Editing an antibody Fv against a single-stranded DNA-binding protein

The target is a single-stranded DNA-binding protein from Planococcaceae. The site comprises two strands, their adjoining loops and a nearby helix.

Target: MNQVGIVGRLTKDPVTRVMNEGRVHTSFIVAISRNYKNQKGDVETDFVLCSTWGRPAHNVSKYCRKGSLVAVTGRLQSRHYDKDDGTRIYVTEVQGDQIRFLDKKKAAEEETARKQQEPQSEEDFDFQPPGTEQVNV

Starting Fv: VH: EVKLVESGGGLVKPGGSLKLSCAASGFTEKAPLQSWVRQSPEKRLEWVAEVVVIEDFEYYPDTVTGRFTISRDNAKNILYLEMSSLRSEDTAMYYCTRKVYNKKLKKRFFYWGQGTLVTVSA VL: DILLTQSPASLSASVGETVTITCRASENIDKEFAWYQQKQGKSPQLLVYNAYKLAEGVPSRFSGSGSDTQFSLKINTLQPEDFGTYYCQHMQVNKKTFGGGTKLEIK

Computed backbone of the complex, before any changes:
């Protein structure tokens, strides 16, 4: 069994590409706060790489932006890509089968923006997974 | 020989409508991305419509959303741009484009037509 | 939306010189980046895609570099046919913008 469900907010605008074979792919990162505090009393955040294809990819590209609240259901998927220097990077991501938009229209977008004024640090994460189109050629 | 030929441009008054056509010939490969790009008199380039052919998804920038519609006639290999509620800032040379991936050469090809002029003035 | 700031806006150079045109993105766009050449009276033509890959038929004196937010187009040993206007572009399906252009003129 391979099943994942997550709820969280996008760390940046999603990235949508048409692959060489003509299919639409969208990638995004979901920030998920842990439901417990660490020893310093802080709630840590997990940054989960997600991708999806076809109509869900199209819908994420149209209706989501930085700070959007989403529920993603799907499965874990392992892939790899090679950097320009030949180093191979292995990535585990959520392959989204269904994405539900928990913010609605402009009012939800306005509230989401206010809540997202203090995101976690972004310098340790790749906002766009490199090599997605090379993997799918 | 691969060719994209735009037509249907002309002079139109503000608030008017116009339908552009782009006839394609010589393509042996499917073009998964087909789009319209305009160039203003100030030489600024702006993408204004795109269709993802396999899924038939349409994308537009906010500057033209609700006013422009991209469509296709696959049998005639024609791409259309229907423009309504035209404004003076829509005055531009309109190019159609196709992006093709050649599997044999492992290269991408971006094709542009020569453009059709749309002038919106009172 | 992603803004592309292209510099310089114009550039004068002699045949045989080497020039560099830059383009800065307001956000990280990885290598989803292209360069175009437009000669007067003609449509734009692709020079470079994926930031560094030369399009078919483009001479090797052209080279693209950069990633993330900083991109450059270098033209070695300028030829008379290289004068014109150059544009950068990022190439996401639903978010595409062009730079303002760089006019390359003969000195």
């Amino acid at each position: 069994m391979n099943q994942v469900g997550i709820v969280g907010r996008l760390t940046k605008d999603p990235v949508t590409r048409v692959m060489n074979e003509g299919r639409v792919h969208t990638s995004f990162i979901v920030a998920i706060s842990r439901n417990y505090k660490n020893q310093k009393g802080d709630v840590e955040t997990d940054f989960v790489l997600c991708s999806t294809w076809g109509r869900p990819a199209h819908n994420v590209s149209k209706y989501c932006r930085k700070g959007s609240l989403v529920a993603v259901t799907g499965r874990l998927q392992s892939r790899h890509y090679d950097k320009d220097d030949g180093t191979r990077i292995y990535v585990t991501e959520v392959q989204g089968d269904q994405i539900r938009f928990l913010d609605k229209k402009k009012a939800a977008e306005e509230e989401t923006a206010r809540k997202q004024q203090e995101p976690q640090s972004e310098e340790d994460f790749d906002f766009q997974p490199p090599g997605t189109e090379q993997v799918n050629v | 020989e691969v060719k994209l030929v735009e037509s249907g441009g002309g002079l139109v008054k503000p608030g008017g409508s116009l339908k552009l056509s782009c006839a394609a010939s010589g393509f042996t490969e499917k073009a998964p991305l087909q789009s319209w790009v305009r160039q203003s008199p100030e030489k600024r380039l702006e993408w204004v419509a795109e269709v993802v052919v396999i899924e038939d998804f349409e994308y537009y920038p906010d500057t033209v959303t609700g006013r422009f519609t991209i469509s296709r006639d696959n049998a005639k290999n024609i791409l259309y741009l229907e423009m309504s509620s035209l404004r003076s800032e829509d005055t531009a040379m309109y190019y159609c484009t196709r992006k093709v991936y050649n599997k044999k050469l492992k290269k991408r090809f971006f094709y542009w037509g020569q453009g059709t002029l749309v002038t919106v003035s009172a | 939306d992603i803004l592309l700031t292209q510099s310089p806006a114009s550039l004068s150079a002699s045949v045989g010189e080497t020039v560099t045109i830059t383009c800065r993105a307001s956000e990280n766009i990885d290598k989803e980046f292209a360069w175009y050449q437009q000669k007067q009276g003609k449509s734009p033509q692709l020079l470079v895609y994926n930031a560094y890959k030369l399009a078919e038929g483009v001479p090797s004196r052209f080279s693209g570099s950069g990633s993330d937010t900083q991109f450059s187009l270098k033209i070695n040993t300028l030829q008379p046919e290289d004068f014109g206007t150059y544009y950068c572009q990022h190439m996401q399906v639903n978010k595409k913008t062009f730079g303002g252009g760089t006019k390359l003129e003969i000195k």

H: and L: mark the binder's heavy and light chains, each numbered sequentially, and unprefixed residues are the target's. All structures and all changes in binding here are computed, not measured. Each design is built on, and compared with, the best design so far.

1. Does H:Arg108→Ile, replacing a CDR-H3 residue hydrogen-bonded to Asn20, make binding tighter or looser? Neither: it is predicted to bind about as well, and the edit is dropped. Isoleucine finds no lasting partner, so that hydrogen bond seems dispensable in this pose.

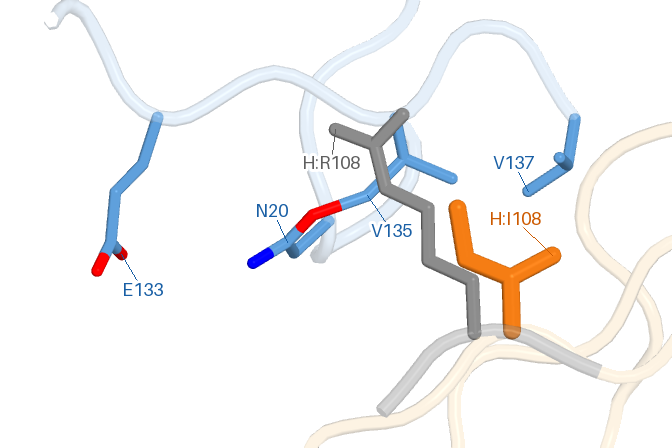
H:Arg108→Ile near Asn20 and Val135, with the old side chain gray, the new one orange and target residues blue. Throughout, dashed lines are the polar contacts of just the one model drawn; a bond that most other predictions lack is treated as absent in the text.

2. Which way does binding move with L:Asn50→Lys, at a CDR-L2 position with no stable target contact? Predicted binding stays flat, so asparagine remains. The longer lysine reaches Gln134 in the target's C-terminal tail, a contact that apparently adds little.

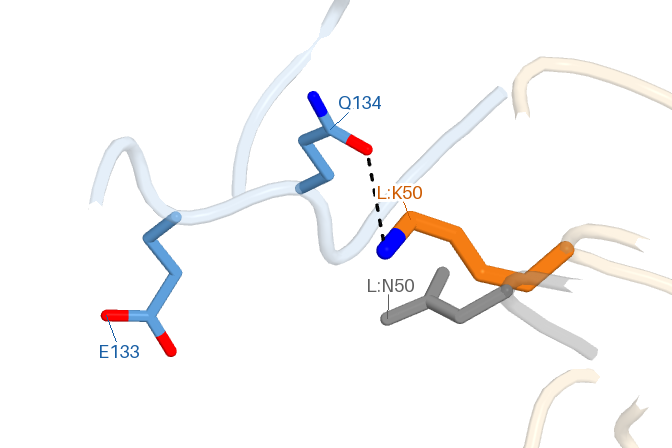
L:Asn50→Lys near Glu133 and Gln134.

3. L:Glu32 in CDR-L1 lies against Arg17 and forms a salt bridge with it. Does L:Glu32→Asp strengthen, weaken or preserve binding? It strengthens it, by the computed estimate, and is carried forward. Aspartate keeps the bridge, the pose shifts, and H:Glu55 gains a hydrogen bond to the Val24 backbone. The shorter side chain may let the Fv settle more favorably.

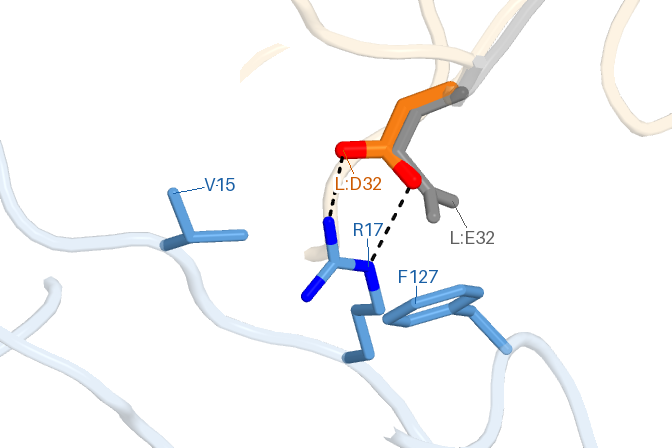
L:Glu32→Asp near Val15 and Arg17, with the old binder overlaid on the new pose.

4. H:Tyr101 in CDR-H3 now only grazes Val135, while H:Arg108 and L:Asn50 have no steady partners. Would H:Tyr101→Leu/H:Arg108→Phe/L:Asn50→Tyr bind more weakly or more strongly? Predicted binding is roughly equal, and the set is dropped. In a shifted pose, leucine meets Asn20, phenylalanine rests on Val135 and tyrosine brushes Gln128, with no clear net benefit.

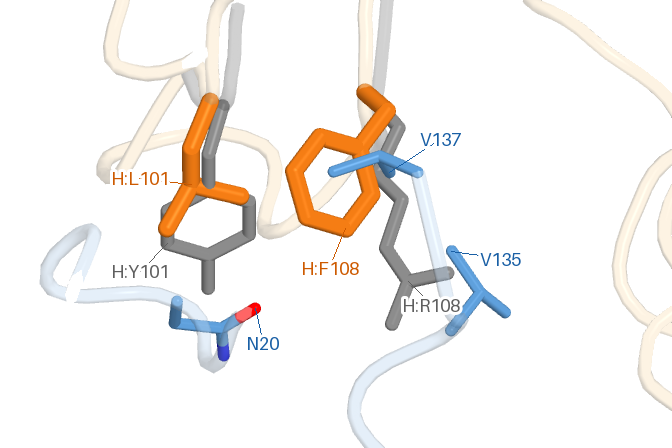
H:Arg108→Phe/H:Tyr101→Leu near Asn20, Val135 and Val137, with the old binder overlaid on the new pose.

5. Would binding suffer with H:Asp56→Glu, at a CDR-H2 position that has no regular contact with the target? No, it is expected to hold steady, and aspartate stays. Glutamate carries the same charge and, despite its extra length, also finds no partner.

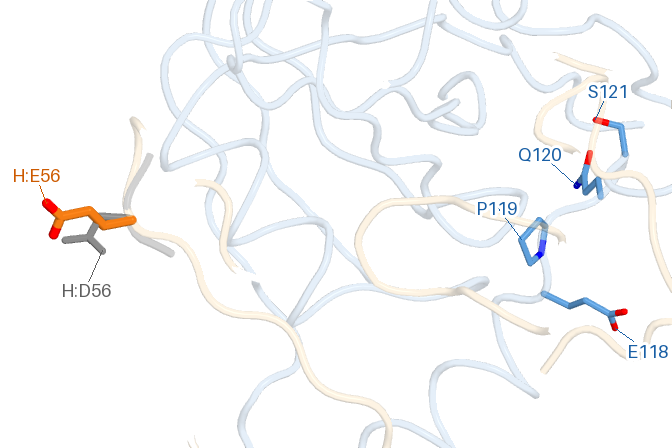
H:Asp56→Glu near Glu118, Pro119 and Gln120.

6. L:Asp32 pairs with Arg17, while H:Val53 in CDR-H2 and H:Val100 in CDR-H3 make no lasting target contact. Is binding tighter or looser with H:Val53→Ile/H:Val100→Leu/L:Asp32→Arg? It is modelled as much the same, so none is kept. Isoleucine stays unengaged, leucine skims Phe125, and arginine gives up the bridge to lie against Val15. The pose shifts and L:Gln92 hydrogen-bonds to the Pro14 backbone, which may offset the loss.

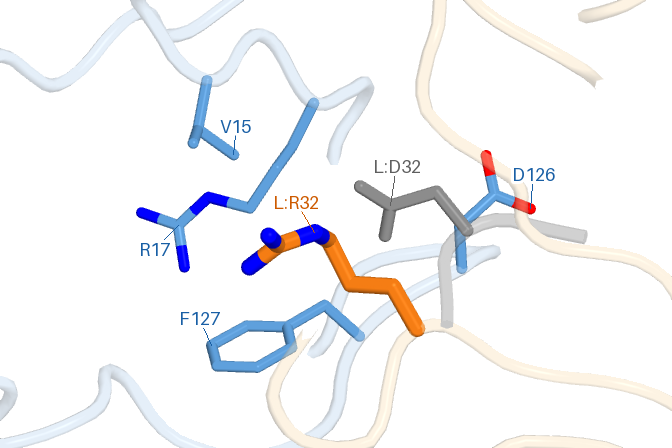
L:Asp32→Arg near Val15 and Arg17.

7. H:Ile54 in CDR-H2 rests on Gly22, H:Lys107 in CDR-H3 has no steady partner, and L:Lys95 in CDR-L3 forms a salt bridge with Asp13. Where does binding go with H:Ile54→Lys/H:Lys107→Arg/L:Lys95→Arg? Upward, in the prediction, and all three are carried forward. The pose shifts, H:Lys54 still meets Gly22, H:Arg107 remains free, and L:Arg95 both bridges to Asp13 and presses against it. Arginine's broad charged group may suit that acid, but no single edit can be credited.

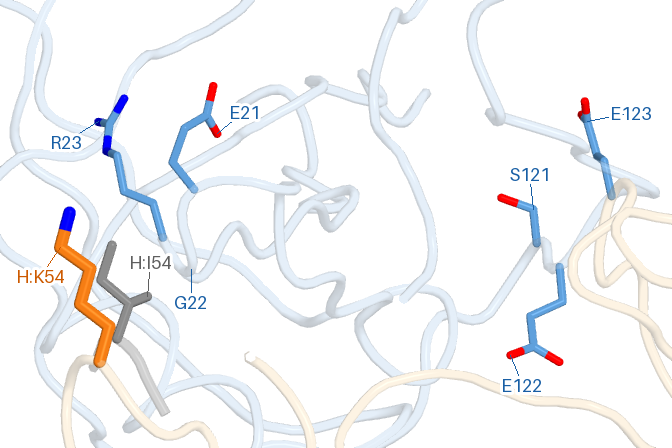
H:Ile54→Lys near Glu21, Gly22 and Arg23.

8. L:Met91 in CDR-L3 hydrogen-bonds through its backbone to Asn136. Does L:Met91→Asn strengthen, weaken or preserve binding? The estimate is that it preserves it, and methionine stays. The backbone bond survives and asparagine touches Val137, while H:Leu33 loses Val137 and H:Arg108 loses Val135. Tail contacts seem merely to be traded.

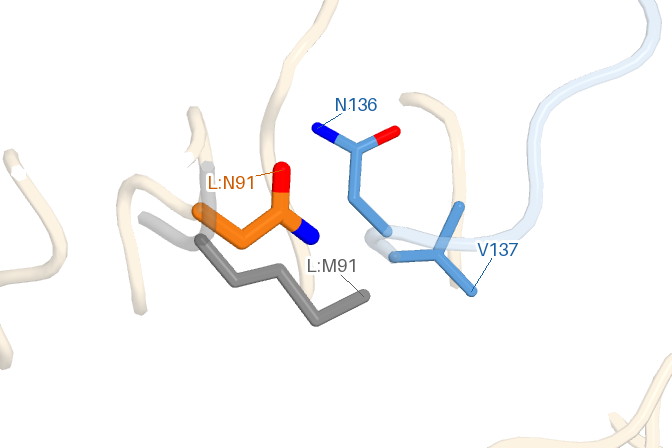
L:Met91→Asn near Asn136 and Val137.

9. H:Val52 in CDR-H2 sits against Val18 and Val24. Would H:Val52→Trp bind more weakly or more strongly? Far more weakly, the prediction says, and the edit is dropped. The complex cannot be placed reliably, so its contacts are unknown. The large indole ring probably cannot fit where valine nestles against this hydrophobic patch.

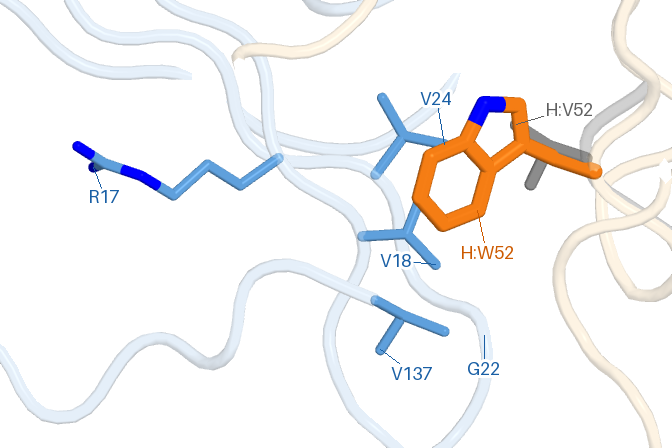
H:Val52→Trp near Val18 and Val24, with the variant overlaid on the earlier pose.

10. H:Leu33 in CDR-H1 touches Val18 and Val137. Would binding suffer with H:Leu33→Trp? Yes, predicted binding falls, so leucine stays. Tryptophan keeps Val18 but not Val137, and H:Tyr59 loses touch with Lys62. The added bulk may disturb how the heavy chain sits on the site.

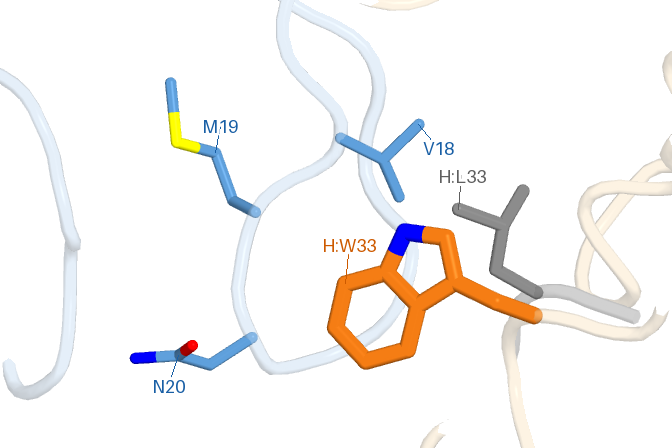
H:Leu33→Trp near Val18, Met19 and Asn20, with the old binder overlaid on the new pose.

11. Is binding tighter or looser with L:Asp30→Tyr, where the CDR-L1 aspartate lies against Gln128? Neither, as computed, and the edit is set aside. Tyrosine only brushes Val15 and Arg17, while H:Arg108 meets Gln134 and hydrogen-bonds to its backbone. The ring probably buries too little surface to matter.

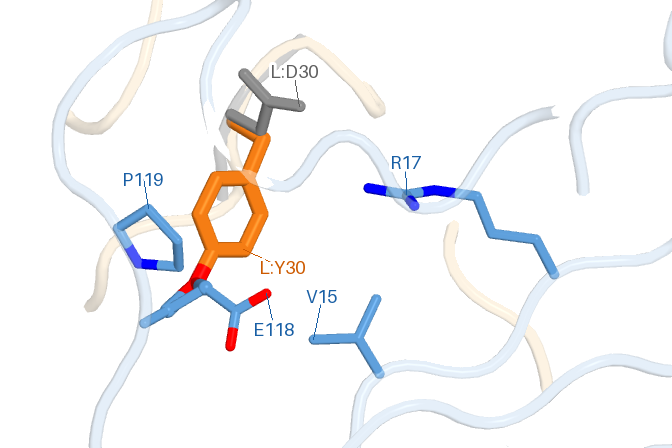
L:Asp30→Tyr near Val15 and Arg17, with the old binder overlaid on the new pose.

12. H:Tyr59 in CDR-H2 hydrogen-bonds to His58 and leans on both His58 and Lys62 in the helix. Which way does binding move with H:Tyr59→Val? Downward, by prediction, so tyrosine stays. Valine has no hydroxyl and seems too short to reach the helix. H:Lys54 gains Arg23 and H:Glu55 gains Gly54, but H:Leu33 loses Val137, H:Val52 loses Val24 and H:Phe57 loses Gly54.

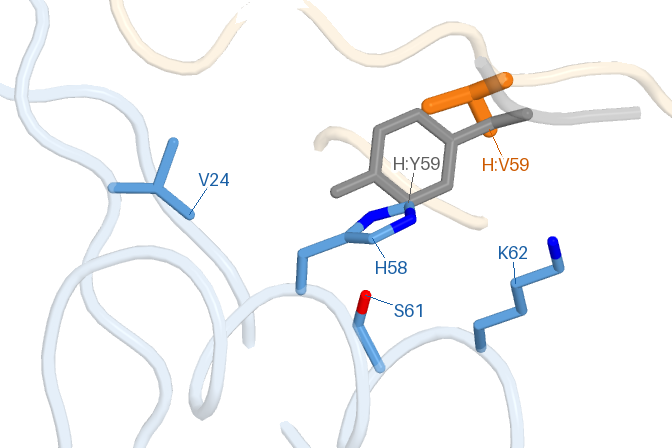
H:Tyr59→Val near His58, Ser61 and Lys62.

13. H:Pro32 in CDR-H1 makes only glancing contact with Asn20 and Gly22. Does H:Pro32→Leu strengthen, weaken or preserve binding? It strengthens it greatly, by the computed estimate, and is carried forward. Leucine settles against Val18 and Asn20, and H:Arg108 gains a hydrogen bond to the Val18 backbone, though H:Leu33 loses Val137. The longer nonpolar side chain likely covers surface that proline left open.

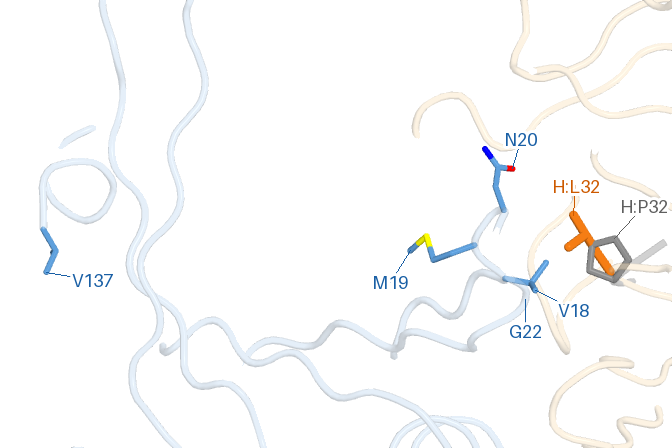
H:Pro32→Leu near Val18, Asn20 and Gly22.

14. H:Lys106, H:Phe109 and H:Phe110 in CDR-H3 all lack stable target contacts. Would H:Lys106→Gly/H:Phe109→Tyr/H:Phe110→Tyr bind more weakly or more strongly? Predicted binding is about equal, and the set is dropped. Only H:Tyr110 finds a partner, hydrogen-bonding to the Val137 backbone at the very end of the tail, which may be too mobile to offer a firm hold.

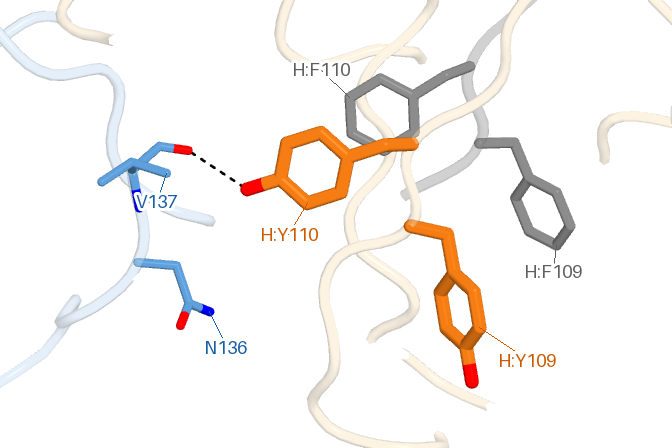
H:Phe109→Tyr/H:Phe110→Tyr near Asn136 and Val137.

The best design overall is design 13, carrying H:Pro32→Leu/H:Ile54→Lys/H:Lys107→Arg/L:Glu32→Asp/L:Lys95→Arg. Its interface is modelled with confidence, and it is predicted to bind far better than the starting Fv.

Final Fv: VH: EVKLVESGGGLVKPGGSLKLSCAASGFTEKALLQSWVRQSPEKRLEWVAEVVVKEDFEYYPDTVTGRFTISRDNAKNILYLEMSSLRSEDTAMYYCTRKVYNKKLKRRFFYWGQGTLVTVSA VL: DILLTQSPASLSASVGETVTITCRASENIDKDFAWYQQKQGKSPQLLVYNAYKLAEGVPSRFSGSGSDTQFSLKINTLQPEDFGTYYCQHMQVNRKTFGGGTKLEIK

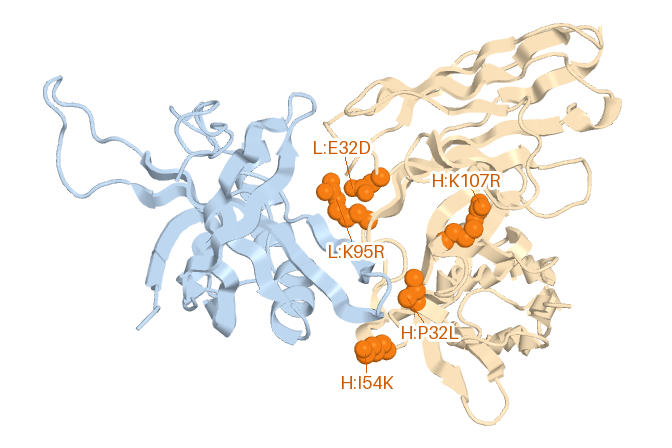
The final complex, with the target pale blue, the binder pale orange and side chains that differ from the start as orange spheres.

The predictions favor moderately sized aliphatic side chains over the Val18 and Val24 patch: leucine at H:32 and H:33, and valine at H:52. At the helix they favor tyrosine at H:59, whose ring and hydroxyl engage His58, beside H:Phe57, which was never varied. L:Val93, also unvaried, pairs its backbone with Thr16, while H:Lys54, H:Glu55 and H:Arg108 hydrogen-bond to the target backbone at Glu21, Val24 and Val18, respectively.

The favored design also matches charges, with L:Asp30 and L:Asp32 facing Arg17 and L:Arg95 facing Asp13, although the L:32 bridge could be lost without net cost when other edits came with it. The predictions argue against tryptophan at H:33 or H:52 and against shrinking H:59 to valine, and they show no clear reward for new contacts with the target's tail.